A serine, flanked by an aspartate and an isoleucine, is the landmark of our site. The target is a Streptomyces acyl carrier protein, and in this family that serine carries the phosphopantetheine arm.

Here is the target: MTASDLDHGNPAPRTAGSSPDEVRAWLIDCVAEHVRLPAEEIAPETPLAAYGLDSITAVSISIRIEDHFAITLDANAMWDHPTVAALAEMLSGRLLSAA

And here is our starting minibinder, 89 residues long: MKFKELLKIFERLLEKLEKEGKIEDYAFVKEMYDDLLEFINDPDPSFFREYRRFKKFIRENEDLVLNNPEIYELFKAYKEFLIEIKKKQ

This is the structural model for those sequences.
């Protein structure tokens, strides 16, 4: 527990499991669910388009990311970060900055 | 995608859903259609506000949107329209 856990009245709950490895694992599971593949078939450096991910499914994944990590992504986020590794790096950086 | 083309896609789908008696799907698509009409007629339109509404439609109906081919194609067309609006702003 950090010192911030002792502060009464702290604001919105923070997402547990925000380490870079935990973010990557969550993303792998989220992508695997949406493309209907086993998680072990999702390679972090492979472009998501290679799994048949198209524009509406990408928006759906971005919504899941927003809800899970309590952040807002712009419309180009999945385009700008087209792999699990790139998304995980971007998200980890944003979560550290918010902490 | 031009807004008149998008409106025709909505109107054809609404007609089909009505004929098939798909009451809940019709209501969902009708709500989106009415929202698009409000956006087009808005004197101060905002891509970011409309994109938030677009995401809300997906969030609230994810299974329908991802698994119904005609509704999926409607959402693709709508997103193409919104991208064109963003380019002009």
């Amino acid at each position: 527990m950090t010192a911030s856990d002792l502060d009464h009245g702290n604001p919105a709950p923070r997402t547990a499991g925000s380490s870079p490895d935990e973010v990557r694992a969550w993303l792998i599971d989220c992508v695997a669910e949406h493309v209907r593949l086993p998680a072990e078939e999702i390679a972090p450096e492979t472009p998501l388009a290679a799994y048949g991910l198209d524009s509406i499914t990408a928006v759906s994944i971005s919504i899941r990311i927003e809800d899970h990590f309590a952040i807002t992504l712009d419309a180009n986020a999945m385009w700008d970060h087209p792999t699990v590794a790139a998304l995980a790096e971007m998200l980890s950086g944003r979560l550290l900055s918010a902490a | 995608m031009k807004f008149k083309e998008l409106l025709k896609i909505f109107e054809r789908l609404l007609e089909k859903l009505e004929k098939e008696g798909k009451i809940e799907d019709y209501a969902f698509v009708k709500e989106m259609y009415d929202d698009l009409l409000e956006f087009i007629n808005d004197p101060d339109p905002s891509f970011f506000r409309e994109y938030r509404r677009f995401k809300k439609f997906i969030r609230e109906n994810e299974d329908l949107v991802l698994n119904n081919p005609e509704i999926y194609e409607l959402f693709k067309a709508y997103k193409e329209f919104l991208i064109e609006i963003k380019k002009k702003q």

Every structure and every effect on binding we discuss comes from computation, with no experiment behind it. The binder's third and fourth helices face the target, from around Asp54 and Ser55 through to Asn76, with His34 and Arg36 alongside. Each trial edits the best binder so far, which we call the reference.

## Trial 1: positions 2 and 72

If we make Lys2Thr and Tyr72Lys, predicted binding improves. Position 2, in a loop, has no lasting target contact either way. On helix 4, Tyr72 hydrogen-bonds to the target's Asp54 and Thr57. Lysine trades those bonds for a salt bridge to Asp54 and still rests against the target's Ile56. Charge pairing plausibly helps, though the edits are not tested apart. Both enter the reference.

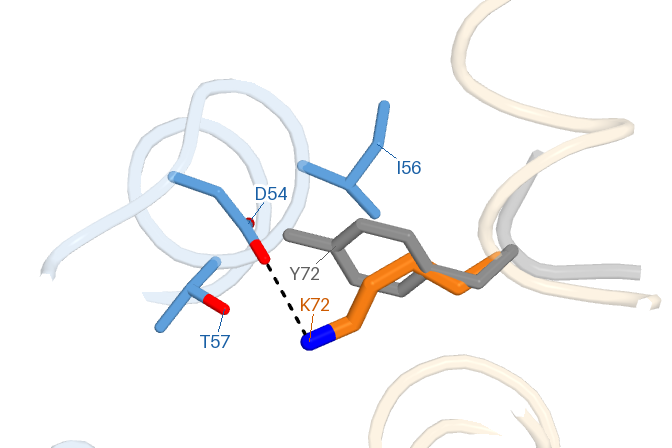
Tyr72Lys beside Asp54, Ile56 and Thr57, with the old side chain gray, the new one orange and target residues blue. The close-ups each come from a single predicted structure, whose polar contacts are dashed; the text counts only contacts that most of the models share.

## Trial 2: positions 51 and 59

Tyr51Met with Arg59His, both on helix 3, seems strongly unfavorable to predicted binding. In the reference, Tyr51 lies against the target's Ala75, while Arg59 covers its Ile63 and pairs with its Asp67. Histidine is shorter and mostly neutral, so it may not replace arginine, but the variant's placement is too uncertain to read new contacts. We keep neither edit.

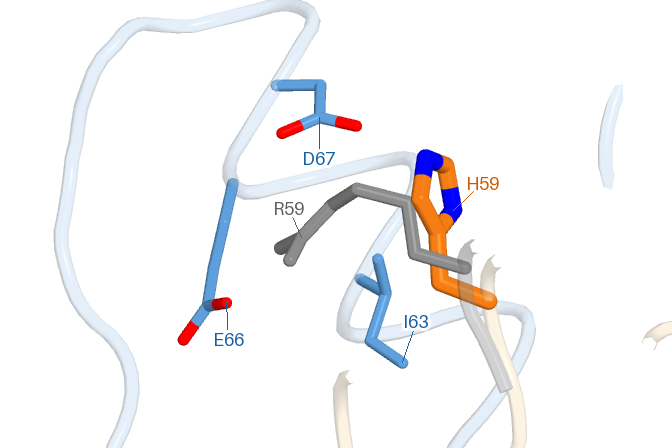
Arg59His near the target's Ile63, Glu66 and Asp67.

## Trial 3: positions 66 and 76

After Leu66Phe and Lys76Glu, we expect a large loss in affinity. On helix 3, phenylalanine meets the same target residues as leucine: Ile56, Thr57 and Ser60. On helix 4, glutamate puts a negative charge beside the target's Asp54, which likely repels it. The binder also loses hydrogen bonds to the target's His34 and Arg36. The reference stands.

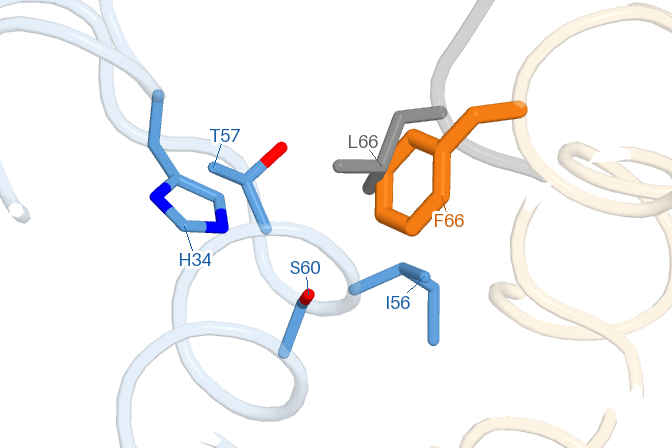
Leu66Phe among the target's His34, Ile56, Thr57 and Ser60.

## Trial 4: positions 72 and 79

The Lys72His and Lys79His variant is modelled as a better binder than the reference. His72 replaces the salt bridge to the target's Asp54 with a hydrogen bond and stays on its Ile56. Further along helix 4, His79 also keeps Ile56 but lets go of the target's Val59. Compact rings may fit here better than flexible lysines, though the contacts alone do not explain the gain. We carry both forward.

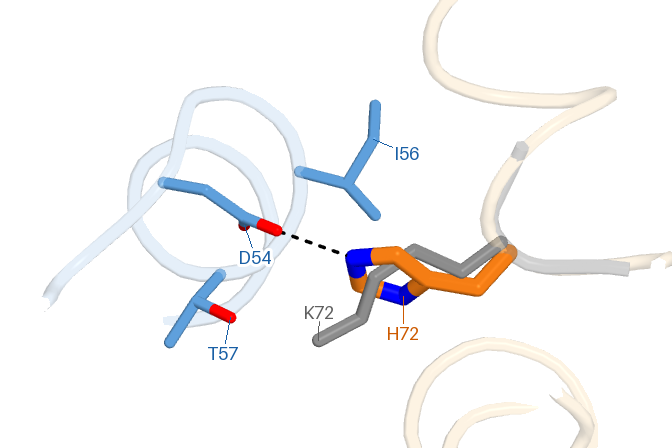
Lys72His beside the target's Asp54, Ile56 and Thr57.

## Trial 5: positions 65 and 66

Consider Val65Phe with Leu66Val, which sharply worsens predicted binding. On helix 3, Phe65 settles against the target's Ile56, which valine only grazes. But Val66 loses leucine's contact with the target's Ser60, perhaps for lack of reach. The binder's Arg59 also loses its salt bridge to the target's Glu66, and its Asn67 the hydrogen bond to Arg36. Both edits are dropped.

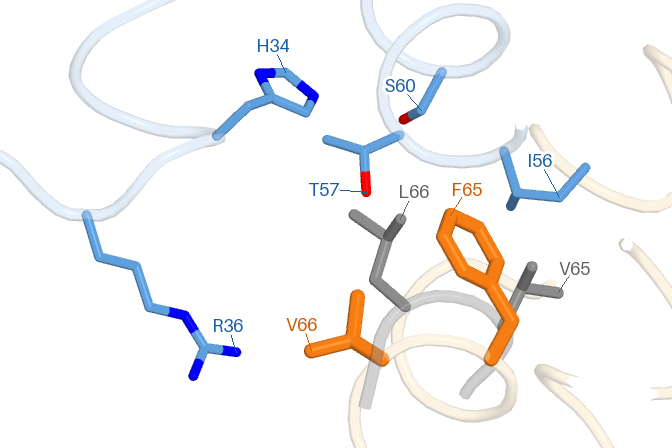
Leu66Val and Val65Phe near the target's His34, Arg36, Ile56, Thr57 and Ser60.

## Trial 6: positions 51 and 86

If we made Tyr51Pro and Lys86Glu, binding would probably be badly compromised. Proline, which tends to disrupt helices, gives up the target's Ala75, and the binder's Phe47 loses it too. Late in helix 4, the charge reversal removes a salt bridge to the target's Asp74. Both edits thus appear to release the same target loop. We keep the reference.

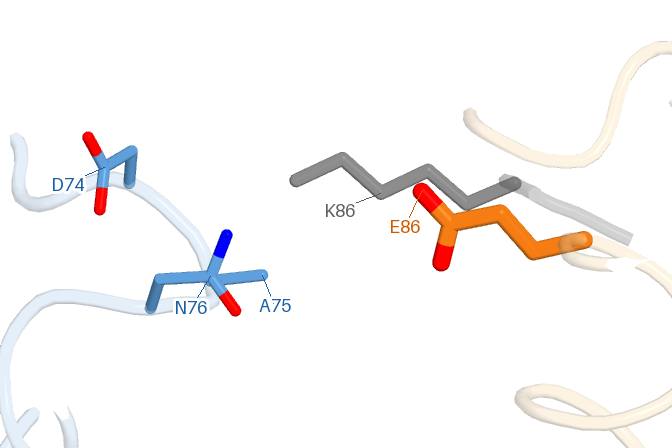
Lys86Glu near the target's Asp74, Ala75 and Asn76.

## Trial 7: positions 55 and 59

Lys55Leu with Arg59Tyr looks highly unfavorable to modelled binding. Both helix 3 positions still touch the target's Ile63, but their salt bridges to its Glu66 and Asp67 vanish, although the binder's Arg52 picks up Glu66. This patch seems to want both things lysine and arginine offer, a greasy stem and a charged tip. Neither edit stays.

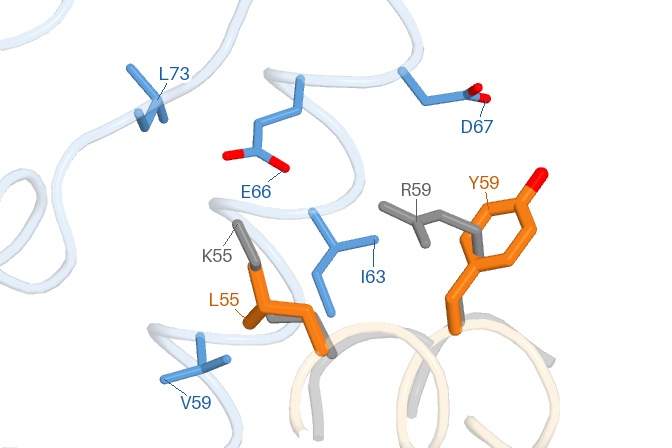
Arg59Tyr and Lys55Leu near the target's Ile63, Glu66 and Asp67.

## Trial 8: positions 79 and 86

After His79Ile and Lys86Asn, the binder is expected to lose affinity. Isoleucine rests on the target's Ile56, as histidine does. Asparagine, short and neutral, makes no lasting contact where lysine pairs with the target's Asp74. That missing bridge is the likelier cause, though we cannot isolate it. The reference is unchanged.

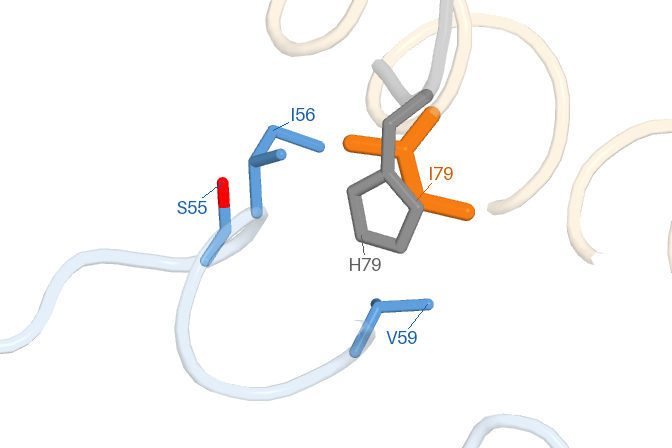
His79Ile beside the target's Ser55, Ile56 and Val59.

## Trial 9: positions 55 and 66

The Lys55Phe and Leu66Phe variant is predicted to be a far worse binder. Phe55 spreads over the target's Val59, Ser62, Ile63 and Glu66 but forfeits the salt bridge. Phe66 also broadens its contact, yet the binder's hydrogen bonds to the target's His34 and Arg36 disappear, just as in trial 3. The ring may be crowding its neighbors. We discard both edits.

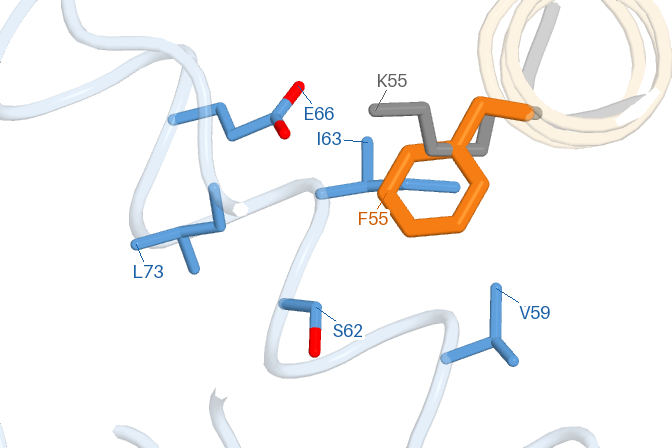
Lys55Phe among the target's Val59, Ser62, Ile63 and Glu66.

## Trial 10: positions 62 and 86

Now take Glu62Trp with Lys86His, which greatly weakens computed binding. On helix 3, Glu62 hydrogen-bonds to the target's His34 and Ser60 and pairs with its Arg64. Tryptophan keeps the Ser60 bond and leans on the target's Glu33 and His34, but offers Arg64 no charge. His86 loses the target's Asp74, so each edit removes a salt bridge, probably at a cost. Neither is retained.

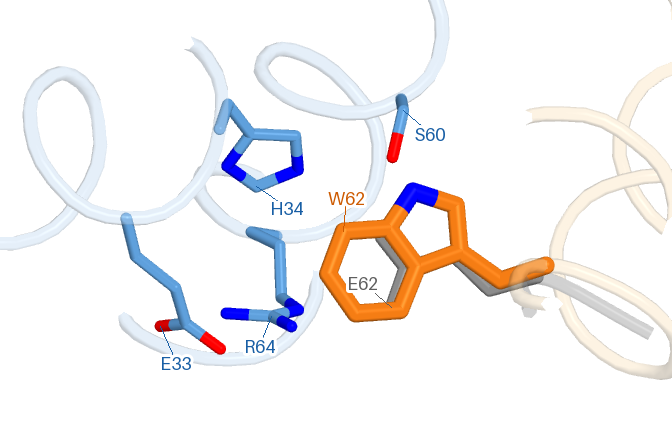
Glu62Trp among the target's Glu33, His34, Ser60 and Arg64.

## Trial 11: positions 51 and 55

With Tyr51His and Lys55Arg, binding would probably suffer. Arginine preserves lysine's contacts and adds a hydrogen bond to the target's Ser62. His51, however, leaves the target's Ala75, as does the binder's Phe47. Losing that nonpolar cover may outweigh the new bond. We stay with the reference.

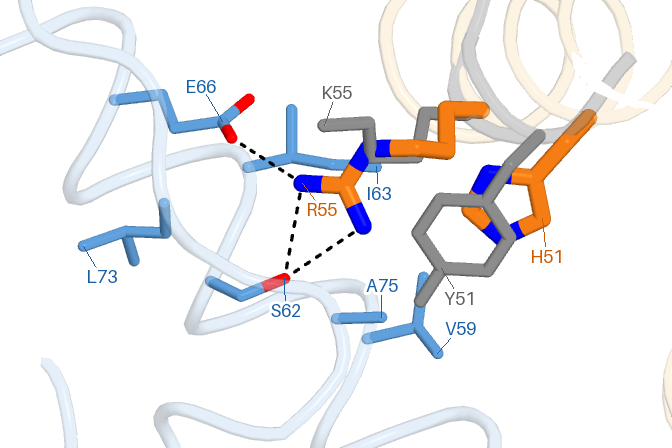
Lys55Arg and Tyr51His near the target's Ser62, Ile63, Glu66 and Ala75.

## Trial 12: positions 65 and 72

Val65Lys with His72Phe appears very unfavorable to predicted binding. Lys65 gains a salt bridge to the target's Asp54, while Phe72 lies against that aspartate, unable to hydrogen-bond. Further off, the binder's Arg59 loses its bridge to the target's Glu66, and its Glu62 the bond to Ser60, suggesting that helix 3 shifts. Both edits are set aside.

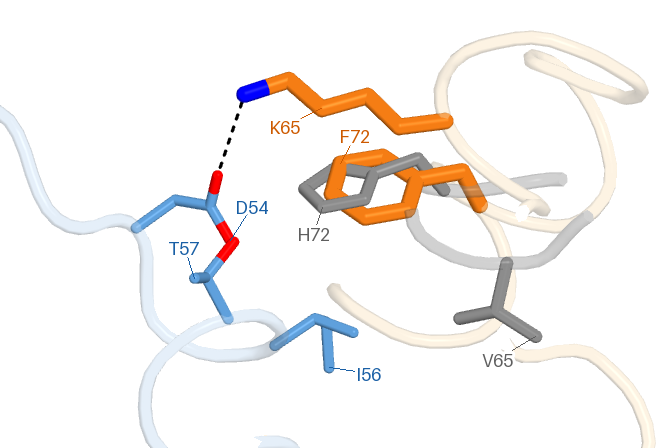
His72Phe and Val65Lys beside the target's Asp54, Ile56 and Thr57.

## Trial 13: positions 47 and 72

After Phe47Met and His72Arg, modelled affinity falls below the reference. Arg72 bridges to the target's Asp54 and hydrogen-bonds to its Thr57, but leaves its Ile56. On helix 3, Met47 loses the target's Ala75. The new polar links apparently do not repay the lost packing. The reference holds.

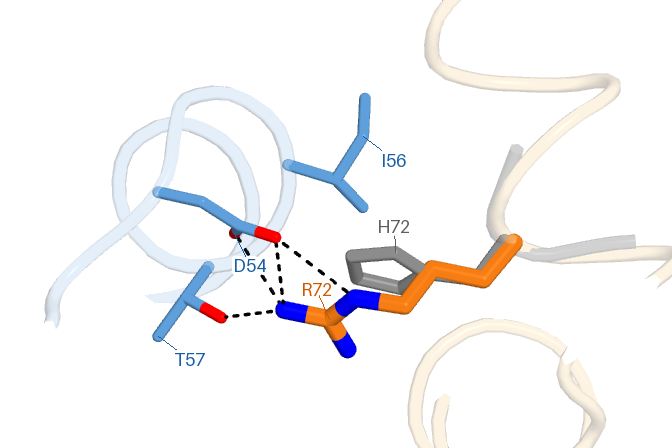
His72Arg beside the target's Asp54, Ile56 and Thr57.

## Trial 14: positions 59 and 62

The Arg59His and Glu62Tyr variant is computed to bind far worse. His59 keeps the target's Ile63 but loses both salt bridges. Tyr62 hydrogen-bonds to the target's His34 and the backbone of its Ser60, yet merely lies against Arg64. Neutral rings seem poor substitutes for these charges. We adopt neither.

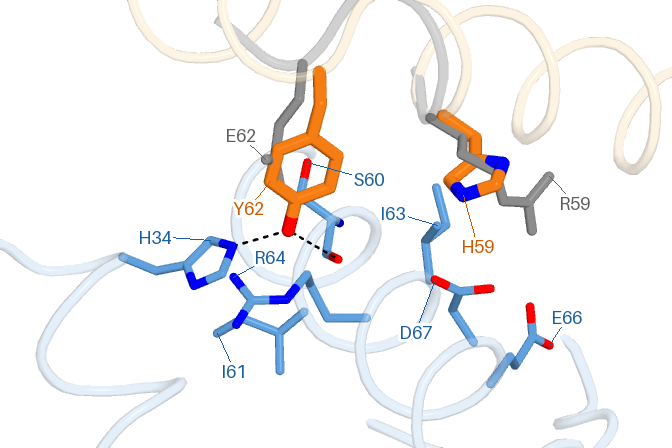
Glu62Tyr and Arg59His near the target's His34, Ser60, Ile63, Arg64, Glu66 and Asp67.

## Trial 15: positions 72 and 75

Consider His72Tyr with Phe75Gln, which lowers predicted affinity steeply. Tyrosine keeps the hydrogen bond to the target's Asp54, and both helix 4 positions still touch its Ile56, though polar glutamine is probably a poorer partner for it. Meanwhile, the binder's Ile58 comes off the target's Val59 and Ser60. The reference remains.

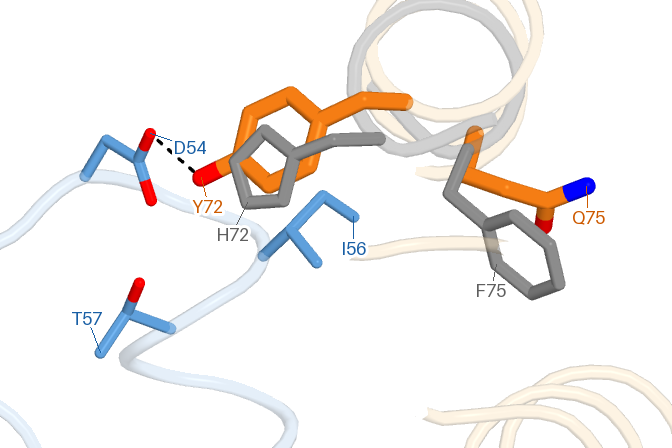
His72Tyr beside the target's Asp54, Ile56 and Thr57.

## Trial 16: positions 48 and 66

If we made Phe48Tyr and Leu66Val, binding would probably be much weaker. Position 48, on helix 3, has no lasting target contact either way. Val66 only brushes the target's His34 and Ser60. This echoes trial 5 and points to leucine's reach, though an indirect effect of Tyr48 is possible. Neither edit is kept.

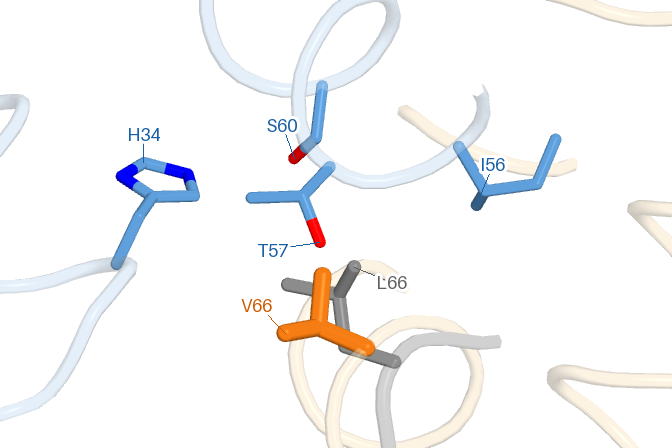
Leu66Val near the target's His34, Ile56, Thr57 and Ser60.

## The design and its target

Our best design comes from trial 4 and carries Lys2Thr, Tyr72His and Lys79His. It is predicted to bind far better than the start, with a confidently modelled interface.

Its sequence is: MTFKELLKIFERLLEKLEKEGKIEDYAFVKEMYDDLLEFINDPDPSFFREYRRFKKFIRENEDLVLNNPEIHELFKAYHEFLIEIKKKQ

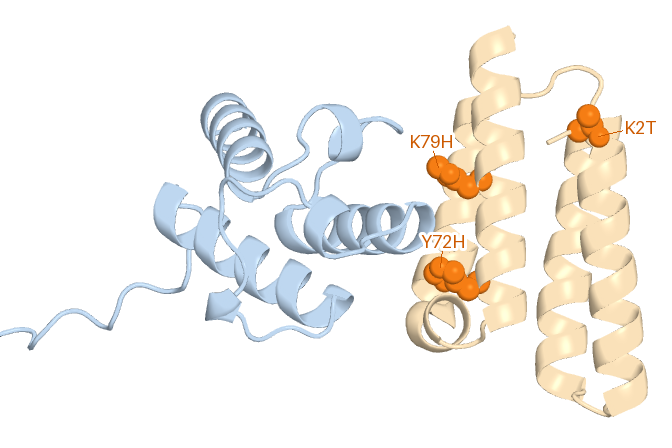
The final complex, with the target pale blue, the binder pale orange and side chains that differ from the start as orange spheres.

So what does this target want? Our edits come in pairs, so each preference is an inference. The predictions favor surrounding the target's Ile56 with the binder's Phe54, His72, Phe75, Lys76 and His79, with a compact hydrogen-bonding partner for the target's Asp54 at position 72. They favor nonpolar side chains on the adjoining helix surface, Ile58 and Leu66, and the aromatic Phe47 and Tyr51 over the target's Ala75.

Around that packing, they favor matched charges: binder Lys55 and Arg59 for the target's Glu66 and Asp67, binder Glu62 for its Arg64, and binder Lys86 for its Asp74. The binder's Asn67 adds a hydrogen bond to the target's Arg36.

They disfavor trading those charges for neutral bulk, placing an acid beside the target's Asp54, uncovering its Ala75, and swapping the binder's Leu66 for either smaller valine or larger phenylalanine.